Scientist: The target is a STAS domain-containing protein from Betaproteobacteria, possibly just one domain of it. The site spans a helix, neighboring strands and loops. The binder is an antibody Fv, with heavy (HC) and light (LC) chains each numbered sequentially.

Target: MNDRVEVSGPATVSDASTLLAEGVAALSASNLPVAEFDLTDVTIVDSSLLAVVFGWMRAAKTSGKSIRLTHLPPSFLSLAAVYDVADLLPQH

Starting binder: VH: EVQLVESGGGLVQPGRSLRLSCTTSGFTFGIFTMSWFRQAPGKGLEWVGFIRKKRLSYTAEYAAFVKGRFTISRDDSRSIAYLQMTSLKPEDTAVYYCSRNSFLLSVPDYWGQGTLVTVSS VL: DILMTQTPLSLSVTPGQPASISCKSSQSLVDSNGYTSLYWYLQKPGQSPQLLIYEVSNRASGVPERFSGSGSGTDFTLKIRRVEAEDVGVYYCMQRLQNRYTFGQGTKVEIK

This is the structural model for those sequences.
């Protein structure tokens, strides 16, 4: 049983600091050791979302939690492959 | 500590306007969606609407009964949400609550104590 | 809008006895990702509502284990295994499918 974090809207460089803060706040409110970040409603991405996801992972580790990503946009997966970091993403 | 305090309620005549304020503290207001609910005396809870955060372009959603009469807005620099009500009817008589939406679930997690609006001649 | 119907509307319970509240929705509350958008709130006398159960069966932070939620699709149940004096209030089921919120009528729980 995981706590779901709904991520929506644009996830680009102009959103990065705010989106990081939103995910950190969700992790602080989570009652379970795993938070499942659901990306279904993310509309547009750039490579800054990689940095945001790694920031979420660091925040979770600091509080003894972990994250999992679900419903990743194909464009995000492509970016992760281009930067050779797809294996680092916390998928199932 | 998370606090939300509604103000601006009172007695108003039908057809008039009233603006409610929700003053908040203890959390980063600008990253939360803010909601309004109401409860008529002796009745159940009813959703009025919400306003999304800046990252989501401050878009708002309203319950069907609003029919363009109410507008939700926010001032992130002051950490205040507003409910502007116009063309008030006696059936709008209720305690109005503001709340913030949880990131985990997109549902209210903290509520104010409410402010009473009475619409009567 | 999705209609939420609670039964009973009022319930008097002897302390230490179980209580059960039914909530039925006019359509399925399962969203496109398979999550069920059903929540329970408690409004204690003179207080604002508080989240009790989220997504059918998960207890919110600080909610005692005597509270449990169950159900699927359109039929849901909140149970209090052993009612205590502090459990008095009005219980509401709520759905938020498609970012539109509707509540049941509420069930008033009293100690007799």

Colleague: All the structures and binding effects here are computed predictions, with nothing measured at the bench. The site is rich in acids. HC K53 and R55 pair with the target's helical E22, while LC E55 pairs with its R4 and LC R96 with its E6.

Scientist: The first step is LC D31W+Y35D+S61N. D31 forms a salt bridge with target R4 but sits near E6, Y35 lies against R4 and hydrogen-bonds to E36, and S61 grazes N31. Is the predicted hold firmer?

Colleague: No, far weaker, and the model cannot place the binder reliably. Aspartate at LC 35 may be repelled by target E36, though three simultaneous mutations obscure the cause.

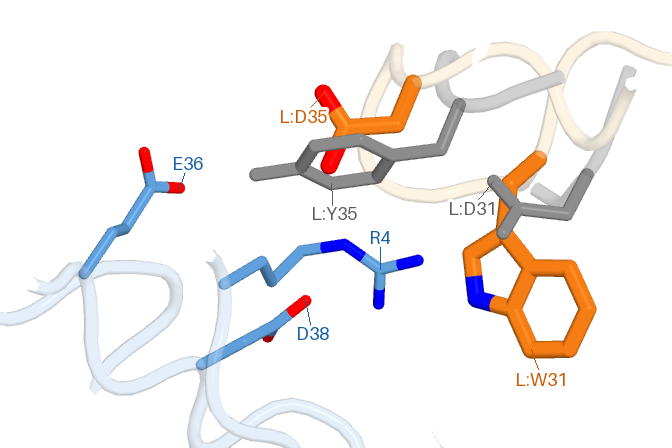
LC Y35D and D31W near target R4, E36 and D38, with old side chains gray, new ones orange and target residues blue. Throughout, dashed lines are the polar contacts of just the one model drawn; the text counts only contacts that most of the models share.

Scientist: Next is HC R55K with LC D31P+Y35H. Besides pairing with target E22, R55 hydrogen-bonds to the S8 and P10 backbone and rests against D15, T18 and L19. Gain, loss or wash?

Colleague: A large predicted loss, with no dependable pose. Lysine keeps the charge but probably cannot match arginine's spread of hydrogen bonds. The LC mutations may also hurt.

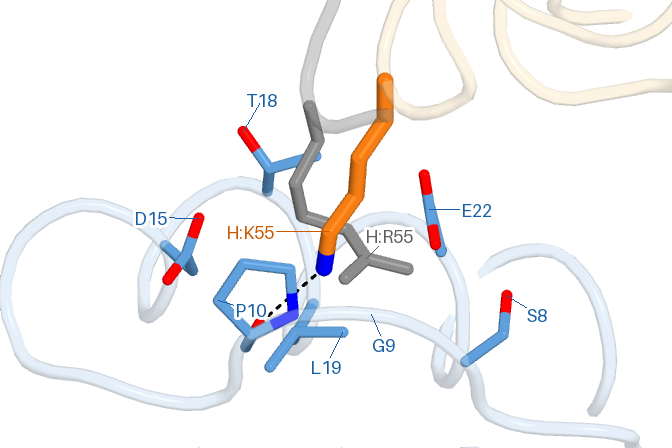
HC R55K near target S8, P10 and E22.

Scientist: HC R55S+S106D with LC Y35Q alters those same arginine and tyrosine positions, plus a serine that hydrogen-bonds to target E6. Is it at least as good as the best design so far?

Colleague: No, its prediction falls far short, and placement is uncertain. Serine lacks arginine's reach, and the new aspartate would face an acid, so either could contribute.

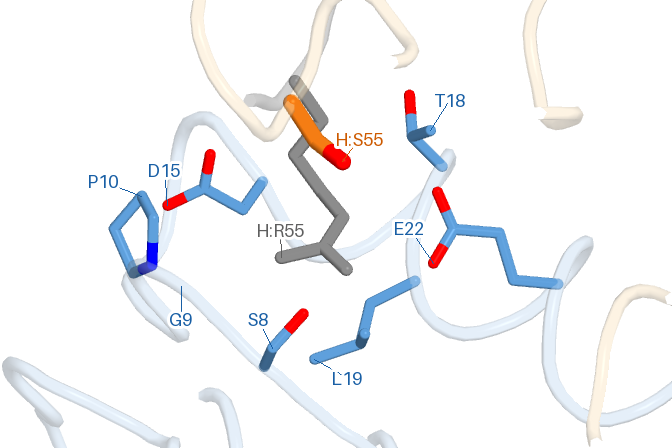
HC R55S overlaid on the earlier pose, near target S8, P10 and E22.

Scientist: Would LC Y35W alone, replacing the CDR-L1 tyrosine beside target R4 and E36, hold more firmly?

Colleague: Yes, it is predicted to, and it becomes the best design so far. Tryptophan loses the hydrogen bond but contacts target N2, R4 and E36. Its broader ring probably compensates by covering more surface.

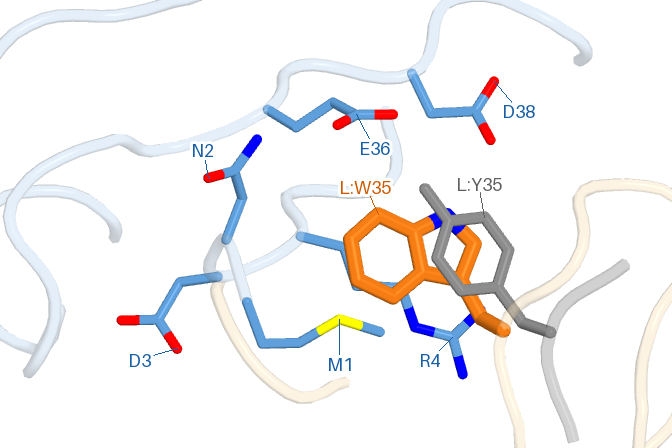
LC Y35W near target N2, R4 and E36.

Scientist: Take HC R55M+F103M with LC Y54H. R55 still links the target's loop and helix, F103 touches V5, E22 and A26, and framework Y54 hydrogen-bonds to D3 and N31. Gain, loss or wash?

Colleague: A heavy computed loss, without a trustworthy pose. Methionine cannot supply arginine's salt bridge, although the two ring replacements could matter too.

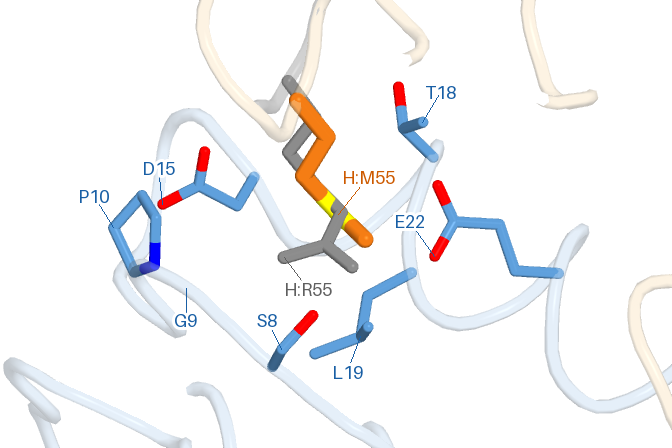
HC R55M overlaid on the earlier pose, near target S8, P10 and E22.

Scientist: HC R55T+S102F+L104F+S106T changes that arginine and much of CDR-H3. S102 skims target A29, L104 nestles against D3, A26, A29 and S30, and S106 bonds to E6. Does it clear the bar?

Colleague: No, it is predicted to fall well below, with no settled placement. Losing arginine is again a suspect, and phenylalanine at HC 102 might crowd the helix.

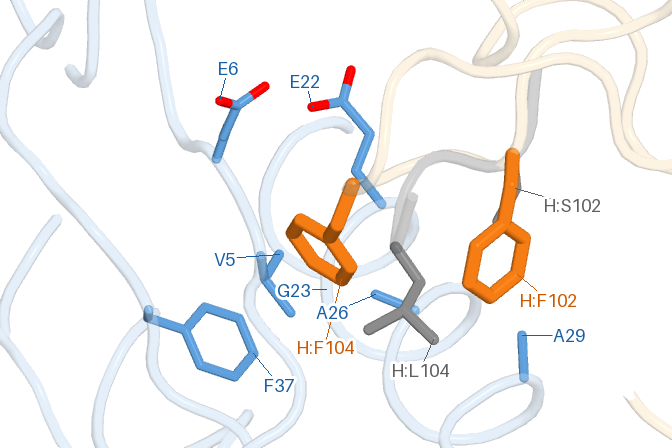
HC L104F and S102F overlaid on the earlier pose, near target V5, A26 and A29.

Scientist: Would HC S106L, replacing only the serine bonded to target E6, tighten the hold?

Colleague: No, the modelled hold weakens. Leucine still touches E6, and HC R55 picks up target L19. A hydrocarbon is presumably a poorer neighbor for a carboxylate than a hydroxyl is.

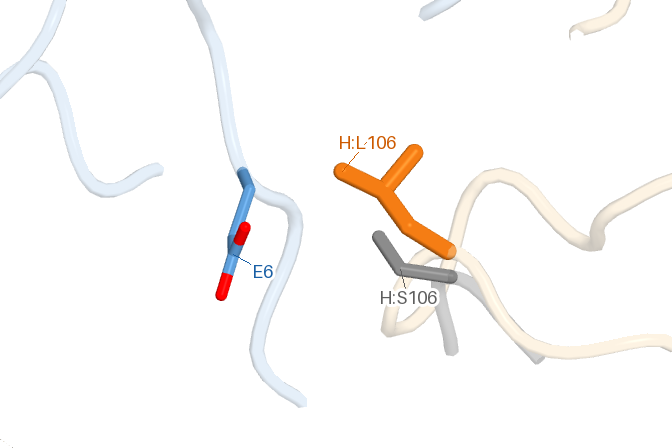
HC S106L beside target E6.

Scientist: Consider HC F103Q with LC W35Y+Y101F. F103 meets target V5, E22 and A26, W35 covers N2, R4 and E36, and Y101 has no consistent contact. Gain, loss or wash?

Colleague: A predicted gain, and all three carry forward. Q103 lies along target E22, A25 and A26, and Y35 regains its E36 bond. F101 stays out of contact, and LC Y54 loses its bond to target N31. Glutamine may suit this partly charged helix face, but its effect isn't isolated.

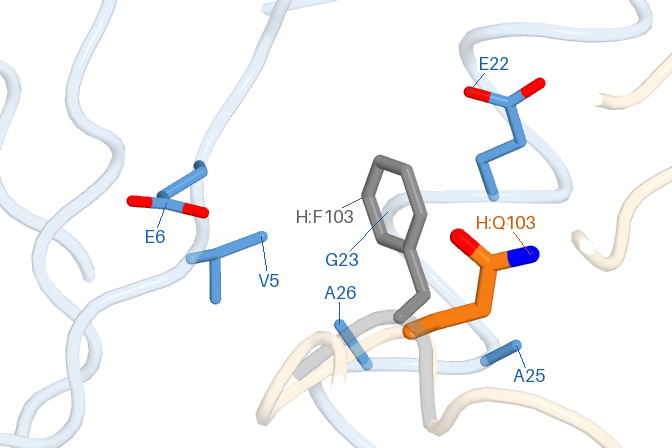
HC F103Q near target E22, A25 and A26.

Scientist: LC D31N neutralizes the aspartate that pairs with target R4 and sits near E6. Does it measure up to the best design so far?

Colleague: Yes, the predictions roughly match, though it isn't kept. Asparagine makes no lasting contact. Perhaps the lost attraction and the relieved repulsion cancel.

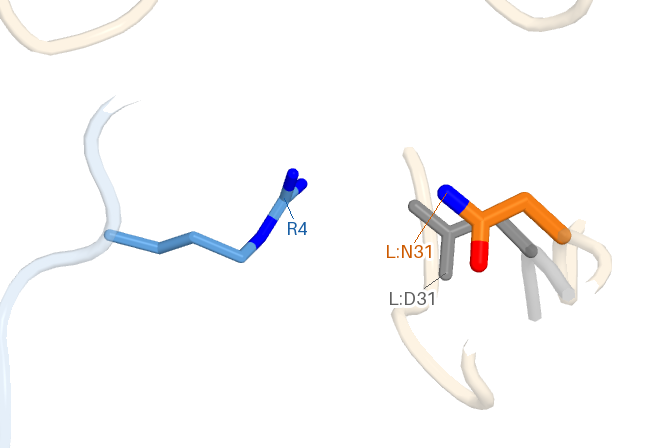
LC D31N near target R4.

Scientist: Now HC R55H with LC N33Y+Y35E+N58E. R55 and Y35 hold target E22 and E36, N33 hydrogen-bonds to D38, T40 and H71, and N58 brushes M1 and L32. A firmer hold?

Colleague: No, much weaker by prediction, with no credible pose. Two polar networks are probably disrupted, and glutamate at LC 35 would face another acid.

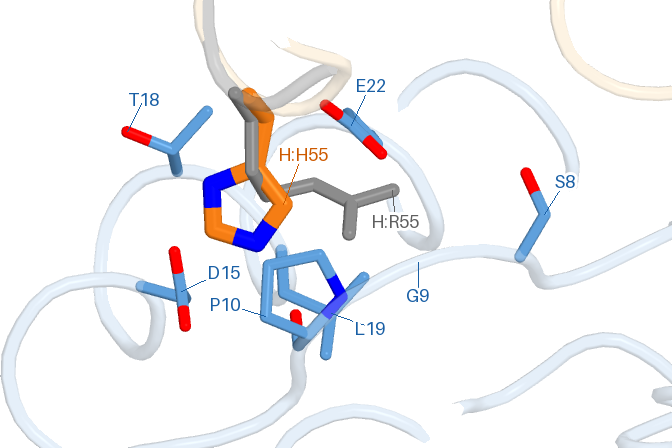
HC R55H overlaid on the earlier pose, near target S8, P10 and E22.

Scientist: What about HC L104V with LC D31W+N58V? L104 sits against target D3, A26, A29 and S30, D31 pairs with R4, and N58 is peripheral. Gain, loss or wash?

Colleague: A large modelled loss, and the binder docks differently. V104 now touches target V7 and E22, bonding to the latter through backbone. V58 meets A21 and A25, while W31 finds no stable partner. These contacts don't reveal which mutation drives the shift.

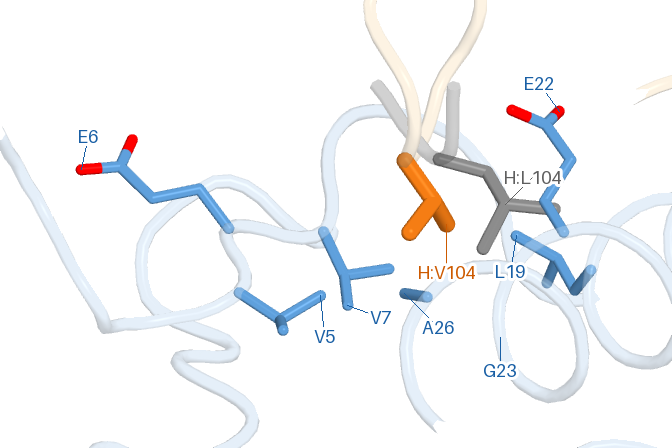
HC L104V near target V7 and E22, with the earlier binder overlaid on the variant's pose.

Scientist: Next, HC Q103F+L104F+L105G with LC D31N. Q103 and L104 line the target's helix, L105 has no regular partner, and D31 pairs with R4. Does this clear the bar?

Colleague: No, the prediction falls short. F103 keeps glutamine's neighbors, F104 adds target V5, G105 grazes R4 and E6, and LC N31 makes no steady contact. HC I31 loses target A21, and LC N33 trades its H71 bond for added contact with T40. Glycine might loosen the loop, or losing glutamine might be costly.

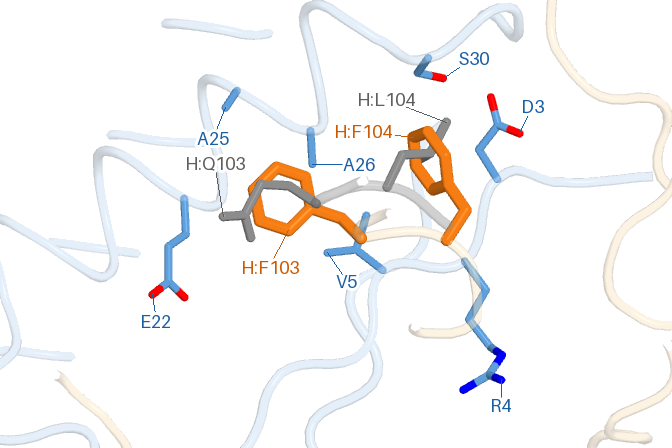
HC L104F and Q103F near target V5, E22 and A26.

Scientist: Take HC Q103W with LC Y35H+N58V+S61Q. Q103 meets target E22, A25 and A26, Y35 engages R4 and E36, and the other two lie at the rim. Would it grip harder?

Colleague: No, the expected grip is far weaker. W103 touches target V5, E22 and A26, V58 reaches M1, and Q61 skims the helix end. H35 bonds to R4 but leaves E36, and LC N33 loses its H71 bond. Those missing bonds may matter, as may tryptophan's bulk.

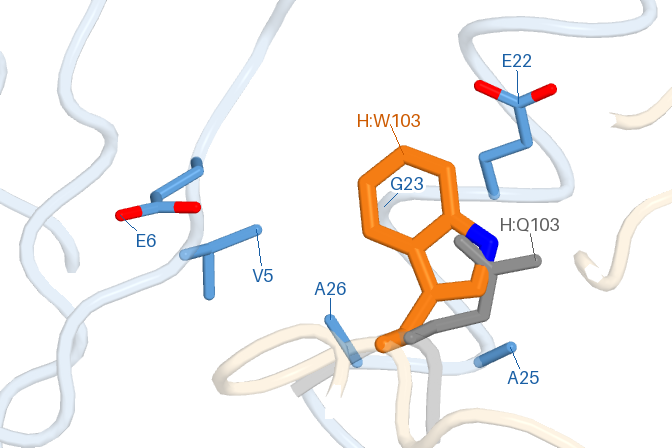
HC Q103W near target V5, E22 and A26.

Scientist: And HC L104F alone, at the leucine against target D3, A26, A29 and S30: gain, loss or wash?

Colleague: A predicted wash, so leucine stays. Phenylalanine touches the same residues, and LC Y54 regains its bond to target N31. The spot seems to tolerate extra bulk without rewarding it, which suggests other mutations explain the earlier losses involving L104F.

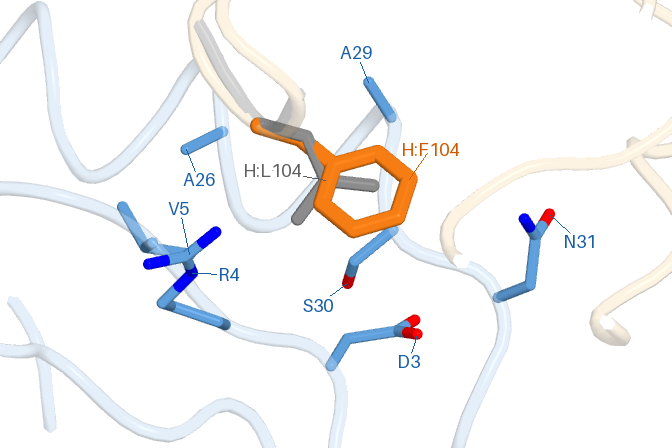
HC L104F near target D3, A26, A29 and S30.

Scientist: HC S106L with LC Y35F+Y54D replaces the hydroxyl-bearing residues bonded to target E6, E36 and D3, respectively. Is it at least as good?

Colleague: No, it falls short in the model. L106 touches target E6 and F35 touches R4, but all three bonds go, and D54 has no stable contact. These acids apparently prefer hydrogen-bond donors, though S106L already hurts on its own.

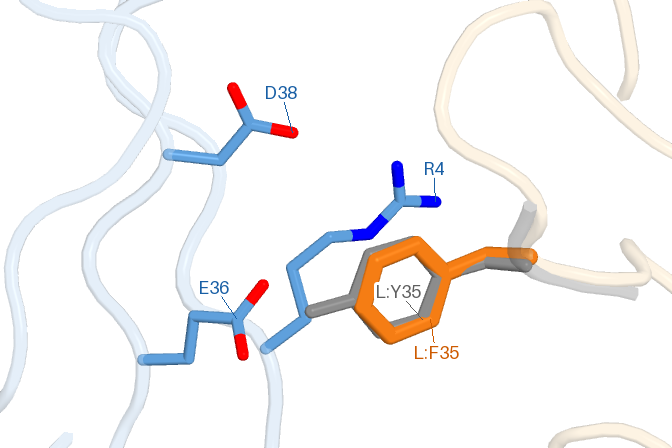
LC Y35F near target R4, E36 and D38.

Scientist: Would LC S61H, at the CDR-L2 serine just brushing target N31, hold more firmly?

Colleague: No, about as firmly by prediction, and it is not retained. Histidine also only brushes N31, while LC Y54 bonds to it again. This position probably lies too far out to contribute much.

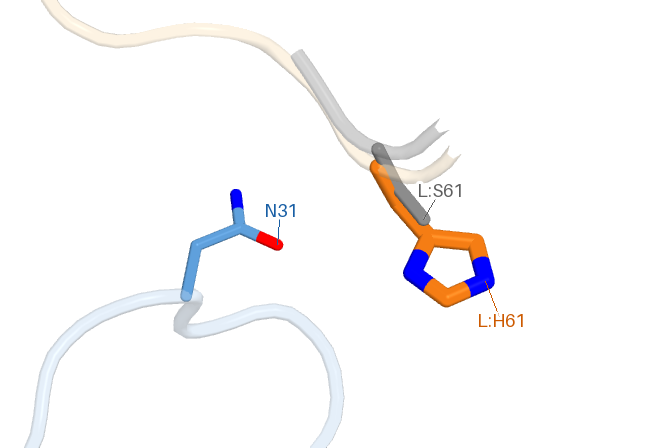
LC S61H beside target N31.

Scientist: LC D31S swaps out the aspartate between target R4 and E6. Gain, loss or wash?

Colleague: A computed wash, and it isn't kept. Serine has no steady partner. Elsewhere contacts shuffle: HC L105 meets target R4, for instance, while HC S106 loses its E6 bond. As with asparagine, the salt bridge looks dispensable.

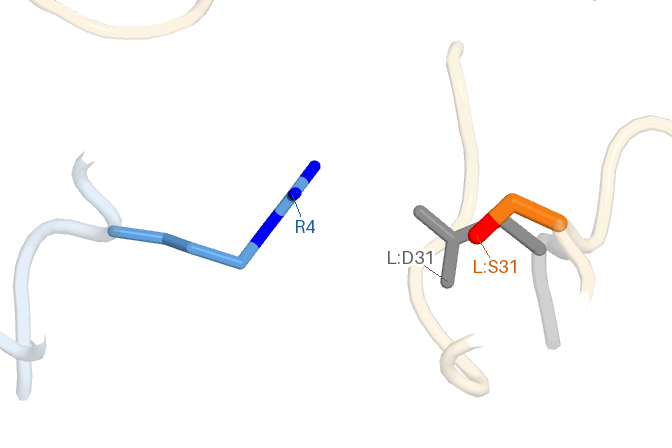
LC D31S near target R4.

Scientist: Consider HC T28D+L104I+L105N with LC D31N. T28 and L105 lack consistent contacts, L104 meets target D3, A26, A29 and S30, and D31 pairs with R4. Does it clear the bar?

Colleague: Yes, it is predicted to surpass it, and all four carry forward. I104 keeps leucine's contacts, D28 grazes target A21, and LC N31 grazes R4. N105 forms a backbone-to-backbone hydrogen bond with R4, which may secure CDR-H3 against the strand. No variant isolates that contribution, although D31N alone is neutral.

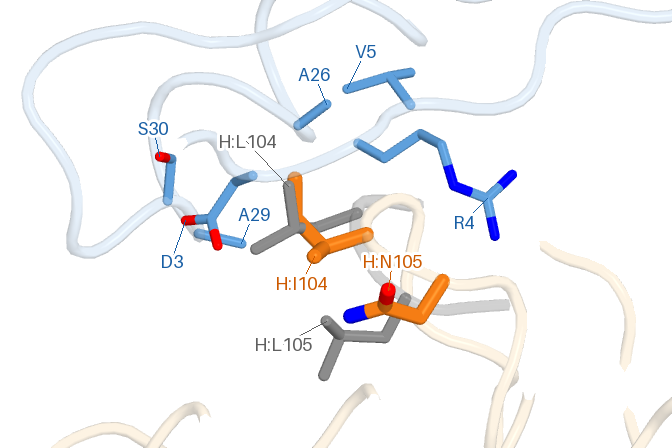
HC L104I and L105N near target D3, R4, A26 and A29.

Scientist: Which design is best overall?

Colleague: That one, with a confidently modelled interface and far better predicted binding than the start. It carries HC T28D+F103Q+L104I+L105N and LC D31N+Y101F.

Final binder: VH: EVQLVESGGGLVQPGRSLRLSCTTSGFDFGIFTMSWFRQAPGKGLEWVGFIRKKRLSYTAEYAAFVKGRFTISRDDSRSIAYLQMTSLKPEDTAVYYCSRNSQINSVPDYWGQGTLVTVSS VL: DILMTQTPLSLSVTPGQPASISCKSSQSLVNSNGYTSLYWYLQKPGQSPQLLIYEVSNRASGVPERFSGSGSGTDFTLKIRRVEAEDVGVYYCMQRLQNRFTFGQGTKVEIK

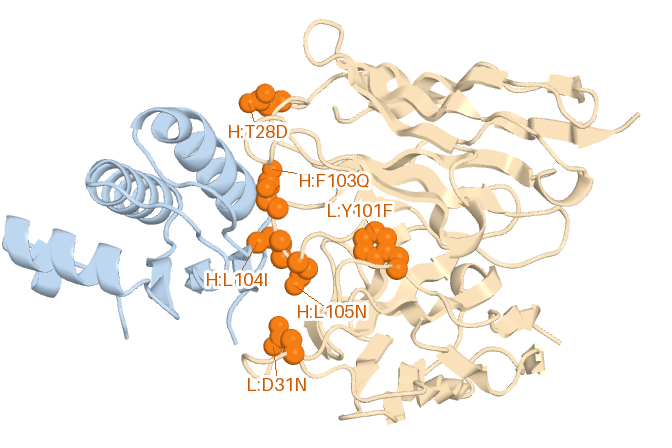
The final complex, with the target pale blue, the binder pale orange and side chains differing from the start as orange spheres.

Scientist: So what does this target want from a binder?

Colleague: The predictions favor positive charges facing its acids: HC K53 and R55 at target E22, and LC R96 at E6. Every variant replacing R55 loses a reliable pose, though always alongside other mutations. Along the target's helix, they favor HC I31, glutamine at HC 103 and a sizable hydrophobic residue at HC 104. The best design also has HC N105 bonding through its backbone to target R4, which pairs with LC E55.

On the strands, they favor tyrosine or tryptophan at LC 35, plus hydrogen-bond donors: LC Y54 for target D3, LC N33 for D38, T40 and H71, and HC S106 for E6, although that last bond isn't steady in the final model. LC 31 accepts small neutral residues. The predictions argue against leucine at HC 106 and, less directly, against tryptophan at LC 31, removing donors, or placing new acids opposite target D3, E6 or E36.